Target, archaemetzincin from unclassified Euryarchaeota: MRIRIKPFGPVDPDVLDFLRTELRDLGEVDAAPEAPLPAEGWNQKKGQYHATSLHRESREEPGDRVLAVTIADLYSDGLNFVFGAATIYDRYAAISLARLGPRDGPRFRERVVKEAIHELGHTLGLDHDPDPRCVMHFSMNLAATDAKGRGFCKRCAAAAEITLRRLGT

Starting design, a 78-residue minibinder: MERKFTLAEVFENLDGSHSVEFKFTLEEIRENVEEELRLIEEMIAEGDEDLEWYKEGYEMTKEYKRQLEEAEKEYNNQ

Backbone model:
Amino acid sequence: MRIRIKPFGPVDPDVLDFLRTELRDLGEVDAAPEAPLPAEGWNQKKGQYHATSLHRESREEPGDRVLAVTIADLYSDGLNFVFGAATIYDRYAAISLARLGPRDGPRFRERVVKEAIHELGHTLGLDHDPDPRCVMHFSMNLAATDAKGRGFCKRCAAAAEITLRRLGT
Amino acid sequence: MERKFTLAEVFENLDGSHSVEFKFTLEEIRENVEEELRLIEEMIAEGDEDLEWYKEGYEMTKEYKRQLEEAEKEYNNQ
């Protein structure tokens, strides 16, 4: 699987490099140049971007999957904010760094990786998993994110393998 | 008894990383909410350097528990 990281807005290059390294177990990873946040996705009342506006802007990117990464705060329909969003069995995932705690804090980079793997897991067709240690377990707050691992449980790993084989990996 | 809900059908102004397409029973949602409350309480009690971030999550998760209880009452009264 080939993963294209696309930064929307000024994402710290050290964070992008860390993410490229840590996602290598899923496939080959490269990064796009920084892109502007899409004006059509801006919600003035919320002060946030709609998460799916990043998927639309990622259409022209090469690779099997595109992971949008942004410092901007994101929302989705019916949600006050999201850590990320993804298309199921399709190319597009997005994560926001805005609510992952202090950037120089001890858990920030791990949270970035967990959210990235979680959303990429949805693009592989994975549902949320009932195992609270699985990266696919849904998390409503940072304590839940911090308590789960970054890895797929056996059930999720087996399901992901089906799609990864179709992608020639 | 096996009716499933999206999180957006149960919660108003939900926070966090969720796909709106995934569905759960109310029992599955309750198990998750109760576990997240337990985890947050533990993190707060330890005095972690992320304390302010956990306290915000704690207040939001308590509100989700209240909203879930309302949804459970509504469903059980049908």

The starting binder met the target with its loops and two helices. Its N-terminal loop region lay against target Leu79 to Phe81 and a patch around His122, His128 and Phe138. Its helices covered the target's Met140 to Ala147 stretch, while the acidic loop between them faced target Arg107 and Arg111.

Every structure here, and every gain, loss or tie, was a computational estimate rather than a measurement. Each variant was made from, and compared with, the best design so far, called the template.

## Variant 1: E36F and E49W

Combining E36F with E49W ranked worse than the starting design. In binder helix 1, Glu36 had hydrogen-bonded to target Asn141 and the Met140 backbone, while binder Glu49 had rested against target Pro106. Phenylalanine cannot make those bonds and may have been too bulky there, but the variant could not be placed reliably on the target, leaving the cause open.

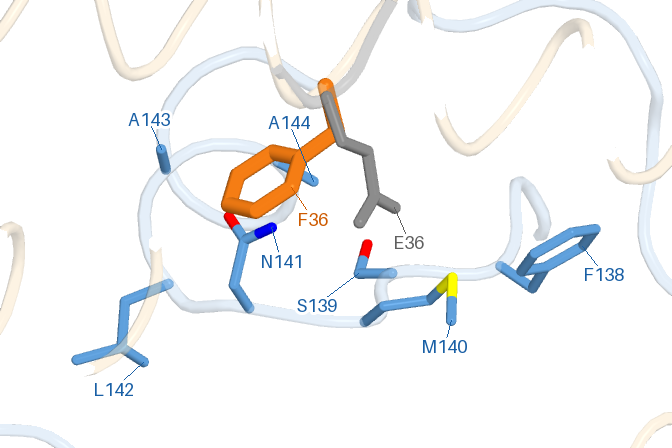
E36F laid onto the template's pose near target Met140 and Asn141, with the old side chain gray, the new one orange and target residues blue. The close-ups each come from a single predicted structure, whose polar contacts are dashed; the discussion ignores those that don't recur across predictions.

## Variant 2: D48Y and Y64L

The variant carrying D48Y and Y64L ranked worse. Binder loop residue Asp48 had formed a salt bridge with target Arg107, and Tyr64 in binder helix 2 had leaned on target Met140. No dependable pose emerged, so either the lost charge or the lost aromatic ring could have been responsible.

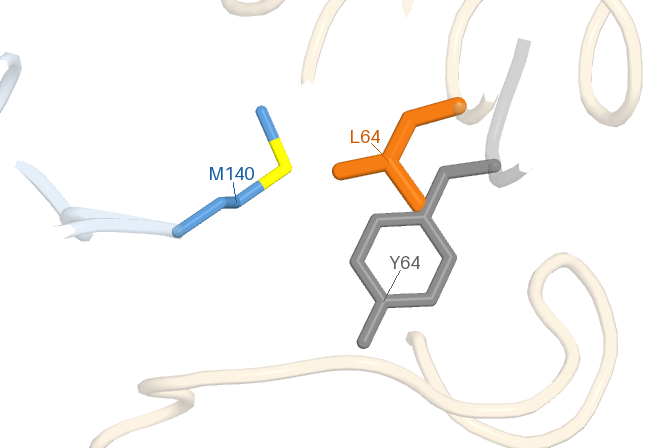
Y64L beside target Met140.

## Variant 3: N32Q and Y54R

With N32Q and Y54R, the binder ranked worse and its position became uncertain. Its Asn32, in helix 1, had hydrogen-bonded to target His137. Its Tyr54, in helix 2, had covered target Leu142 and Ala143 and bonded to Asp146. Arginine might have paired with that aspartate, but it also brought positive charge toward the target's arginines, a plausible penalty.

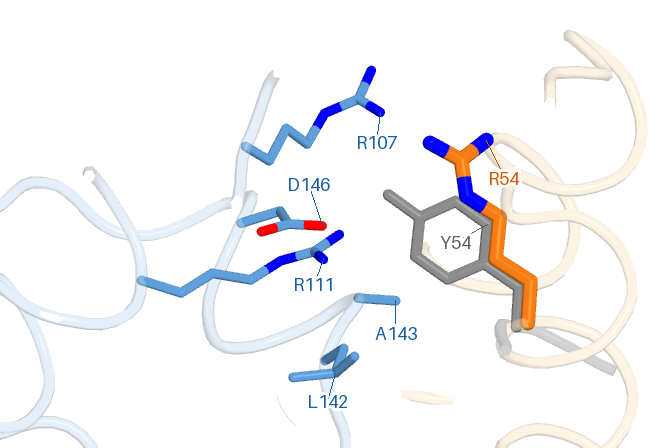
Y54R laid onto the template's pose among target Arg107, Arg111, Leu142 and Asp146.

## Variant 4: F24M and G57E

F24M together with G57E ranked worse. Binder loop residue Phe24 had sat against target His128 and Phe138, whereas Gly57 in binder helix 2 had only grazed target Asn141. Methionine gave up a flat ring, and glutamate may have crowded the space left by glycine. Without a trustworthy pose, neither idea could be checked.

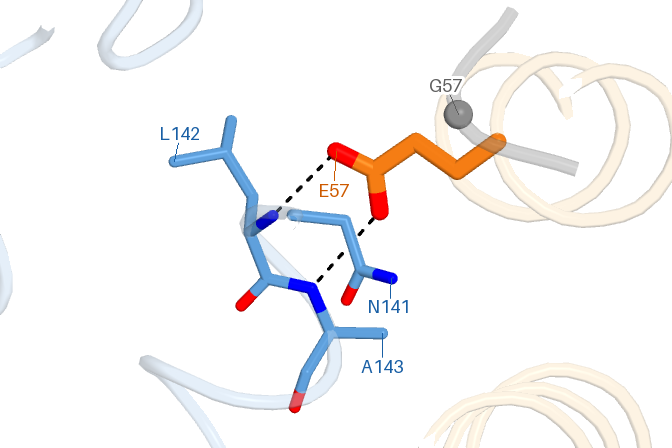
G57E near target Asn141, Leu142 and Ala143.

## Variant 5: F24L and D50Y

The pairing of F24L and D50Y ranked worse and gave no reliable complex. Leucine kept binder position 24 hydrophobic but removed its ring. Binder Asp50 had made salt bridges with target Arg107 and Arg111, and losing these may have outweighed any relief from its closeness to the like-charged target Asp146.

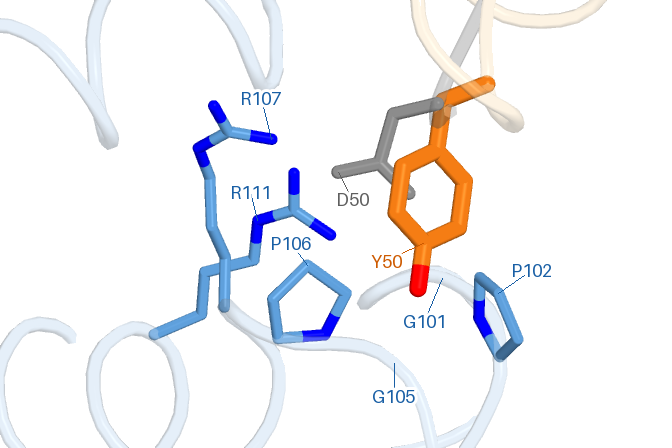
D50Y laid onto the template's pose near target Pro102, Arg107 and Arg111.

## Variant 6: F11Q and E49Q

Two loop mutations, F11Q and E49Q, ranked worse together. Binder Phe11 had touched target Met140, a typically favorable meeting of ring and sulfur-containing side chain that glutamine would imitate poorly. E49Q removed a negative charge beside target Pro106, near Arg107. The new pose was too uncertain to show which loss mattered.

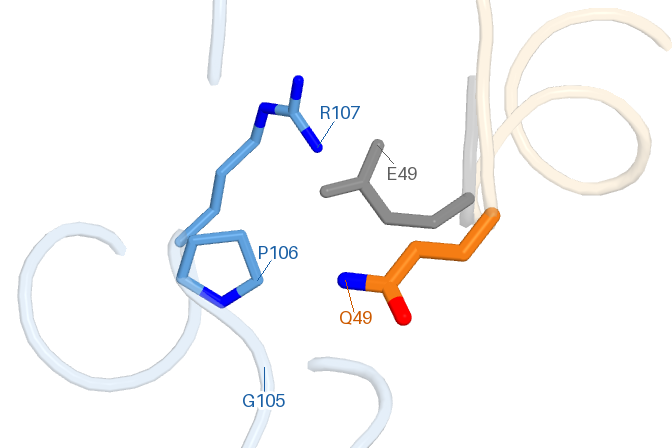
E49Q beside target Gly105, Pro106 and Arg107.

## Variant 7: N13R and D15E

Introducing N13R and D15E gave a design that ranked worse. Binder loop residues Asn13 and Asp15 had lain against target Asn80 and Phe81, respectively. Both replacements were longer and perhaps harder to fit between the facing loops, although no credible pose was available to confirm this.

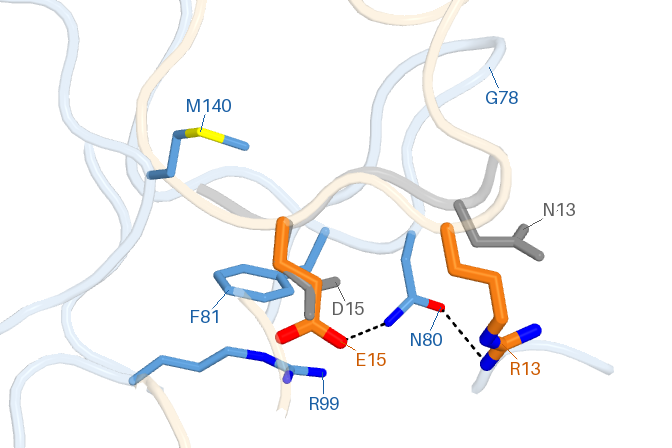
N13R and D15E with target Asn80, Phe81 and Arg99.

## Variant 8: L7V and F22M

L7V plus F22M ranked worse, with no well-defined placement on the target. In the binder's loop region, Leu7 had reached target Phe138, and Phe22 had nestled among target Ile88, His122, Leu126 and Asp127. Both positions stayed hydrophobic, which suggested that reach or shape mattered for at least one.

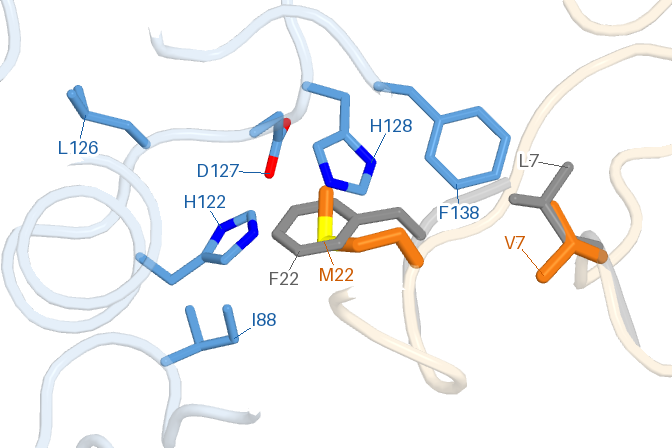
L7V and F22M with target Ile88, His122, Leu126 and Phe138.

## Variant 9: S17V and F24Y

S17V with F24Y ranked about the same, so the starting design remained the template. Binder Ser17 had only skimmed the target, whereas Val17 pressed against target Leu79 and Phe138. Binder Tyr24 gained a hydrogen bond to target His128 but lost the Phe138 contact, and binder His18 newly engaged target Phe83 and Glu115. The contacts did not explain why these additions brought no benefit.

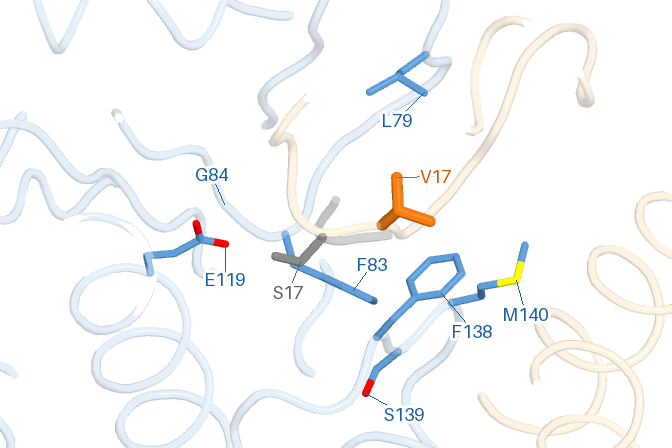
S17V with target Leu79, Phe83 and Phe138.

## Variant 10: L14V and F24Y

The combination of L14V and F24Y ranked far better and became the template. Binder Val14 kept leucine's contact with target Leu79 and added a backbone-to-backbone hydrogen bond with target Asn80. Valine favors extended backbones, which may have helped align the loops. Binder Tyr24 hydrogen-bonded to target His128, this time retaining Phe138.

Elsewhere, binder Ala8 and Val20 gained contacts with target Gly78 and Leu79, while binder Asn32 and Glu36 gave up hydrogen bonds to target His137 and Asn141, respectively. The contrast with variant 9 pointed toward Val14, but neither mutation was tested alone.

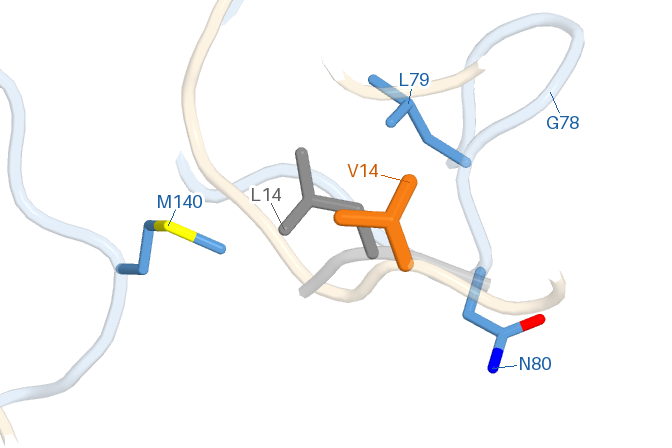
L14V beside target Gly78, Leu79, Asn80 and Met140.

## Variant 11: H18W and E21K

Against the new template, H18W with E21K ranked far worse. Binder loop residue His18 had touched target Phe138 and hydrogen-bonded to His128 and the Ser139 backbone. Tryptophan held no lasting contact, perhaps because it was too large. Binder Lys21 met target His128, where Glu21 had merely brushed target Ile88. The whole binder shifted, losing contacts at its Ala8, Phe11 and Val14.

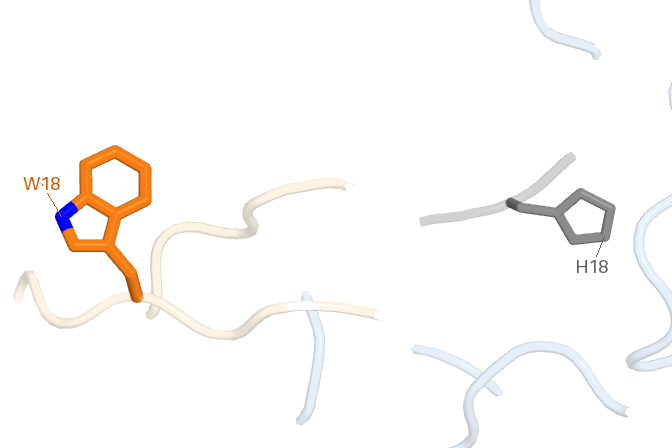
H18W, with the template laid onto the variant's pose and no target residues drawn.

## Variant 12: F11I and Y54T

The F11I and Y54T variant ranked far worse and could not be positioned with confidence. Binder Phe11 had covered target Met140, while binder Tyr54 had hydrogen-bonded to target Arg111 and Asp146 as it lay over Leu142 and Ala143. Both rings gave way to shorter, branched side chains, and threonine's hydroxyl probably could not reach tyrosine's partners.

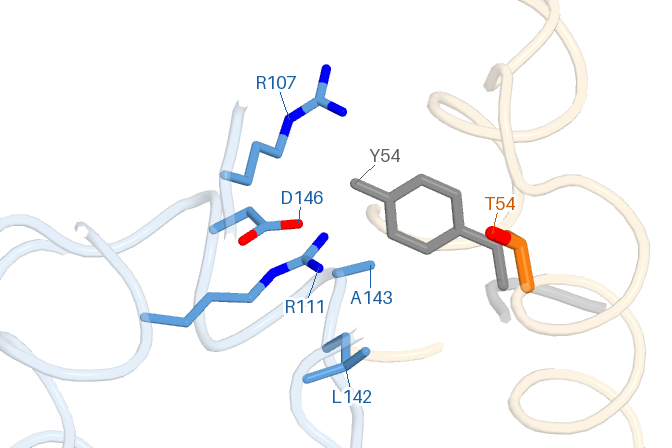
Y54T laid onto the template's pose among target Arg111, Leu142, Ala143 and Asp146.

## Variant 13: L39W and W53Q

Together, L39W and W53Q ranked far worse. Leu39 in binder helix 1 had fitted against target Ala143, Ala144 and Ala147, and Trp53 in binder helix 2 had spread across target Arg99, Gly101, Pro102 and Leu142. Crowding at the first site and lost surface at the second were both plausible, but the pose was too doubtful to tell.

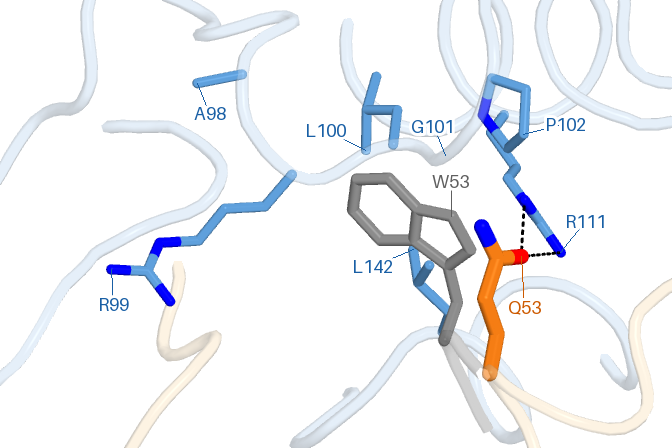
W53Q with target Arg99, Gly101, Pro102 and Leu142.

## Variant 14: F22I and E36S

F22I and E36S left the ranking essentially unchanged and were not kept. Binder Ile22 still touched target Asp127 and His128 but no longer reached Ile88 or His122. Binder Ser36 shed glutamate's broad contacts yet kept a backbone hydrogen bond to target Asn141, and binder Val33 settled onto target Met140. Even with contacts lost at binder Ala8, His18 and Val20, neither original side chain appeared essential.

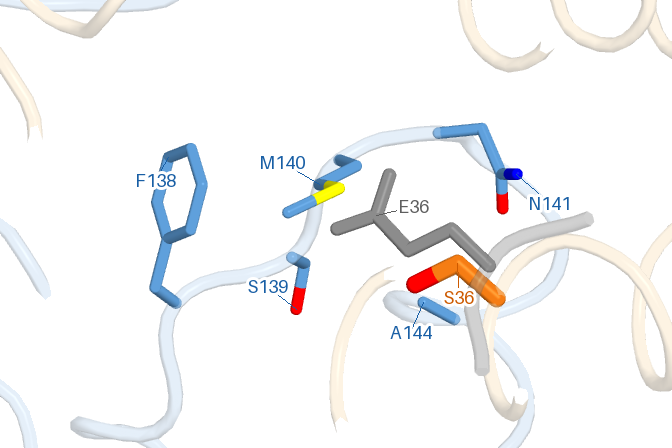
E36S near target Ser139, Met140, Asn141 and Ala144.

## Variant 15: D15A and D50E

A variant with D15A and D50E ranked better and took over as the template. Binder Ala15 lost aspartate's hydrogen bond to target Asn80 but stayed against Phe81, a reasonable partner for a methyl group. Binder Glu50 preserved the salt bridges to target Arg107 and Arg111, reached Pro102 and no longer sat close to Asp146. Either mutation might have eased an awkwardly placed charge.

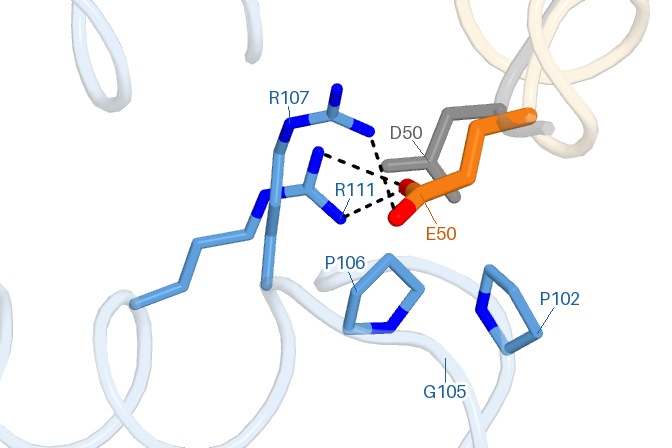
D50E with target Pro102, Arg107 and Arg111.

## Variant 16: E36S and I40S

E36S and I40S, both in binder helix 1, ranked better and were carried forward. Binder Ser36 again kept only its backbone bond to target Asn141. Binder Ile40 had pressed against target Asn141 and Ala143, whereas serine offered that asparagine a hydrogen bond. Binder Val33 also gained contact with target Met140, and binder Tyr54 bonded to target Arg107. Small polar residues seemed to suit this spot, though the credit could not be divided.

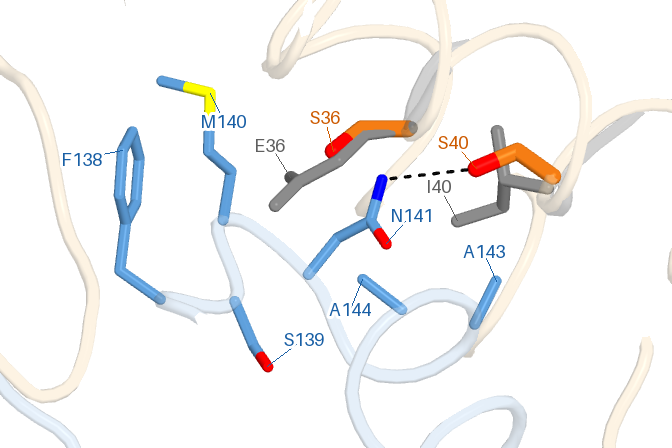
E36S and I40S around target Met140, Asn141 and Ala143.

## Variant 17: A15G and L39M

With A15G and L39M, the design ranked about level with the template, which was retained. Binder Gly15 scarcely reached target Phe81, while binder Met39 covered the same target alanines as leucine had. Binder Val14 lost its contact with target Leu79, but new contacts from binder Ser17, His18 and Asn32 may have compensated.

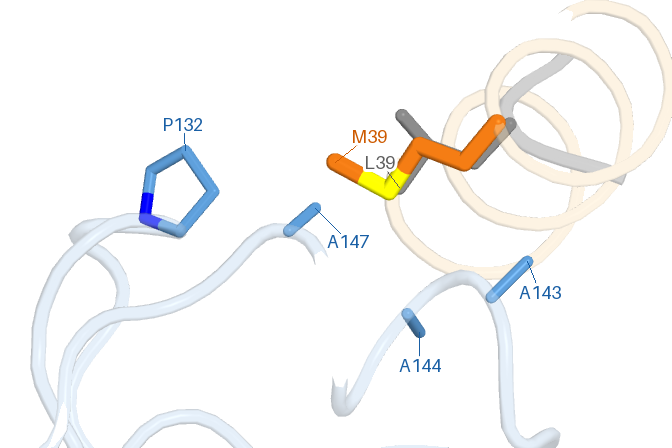
L39M with target Pro132, Ala143, Ala144 and Ala147.

## Variant 18: S17V and E50D

S17V and E50D made no clear difference to the ranking, and neither was adopted. Binder Ser17 had touched target Phe83 and hydrogen-bonded to Glu115 and, through its backbone, to His118 and His128. Valine only skirted target Phe83 and Gly84. Binder Asp50 kept the arginine salt bridges but left target Pro102 and again lay near Asp146. The contacts did not explain why these losses cost so little, and the tie cautioned against crediting D50E alone for variant 15.

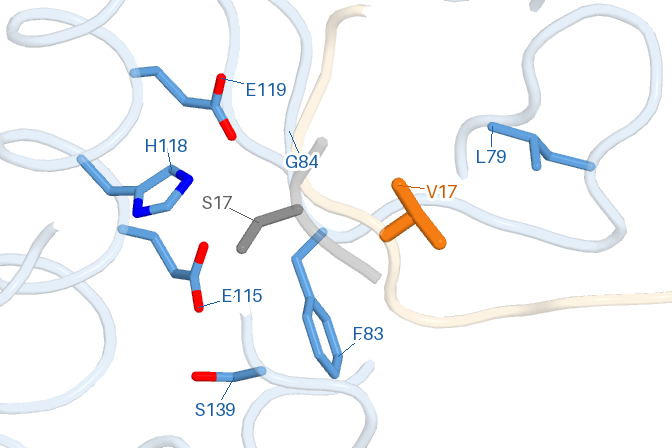
S17V with target Phe83, Gly84, Glu115 and His118.

## The final design and what the target wants

The best design was variant 16, which carried L14V, D15A, F24Y, E36S, I40S and D50E. It ranked far better than the start, and its interface was predicted with confidence.

Final sequence: MERKFTLAEVFENVAGSHSVEFKYTLEEIRENVEESLRLSEEMIAEGDEELEWYKEGYEMTKEYKRQLEEAEKEYNNQ

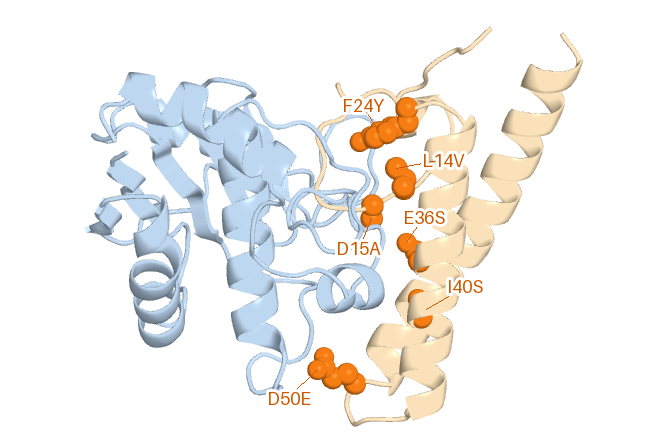
The final complex, with the target pale blue, the binder pale orange and side chains that differ from the start as orange spheres.

In the binder's loop region, the predictions favored compact side chains, Val14 and Ala15, along target Leu79 to Phe81, with backbone hydrogen bonds joining the chains. They also favored binder Tyr24, which offered a hydroxyl and a ring to target His128 and Phe138. Binder helix 1 fared best with small polar residues at 36 and 40 beside target Asn141, and with leucine or methionine at 39 over the target's alanines. The leading designs kept acidic residues at binder positions 48 and 50 facing the target's arginines, along with the binder's aromatic Phe11, Trp53, Tyr54 and Tyr64 around target Met140 and Leu142.

The predictions disfavored variants that removed those rings or charges, put bulky aromatics at binder positions 18, 36 or 39, or placed long charged side chains at 13, 15 or 57. Because the mutations came in pairs, these preferences were firmer for the combinations than for any single residue.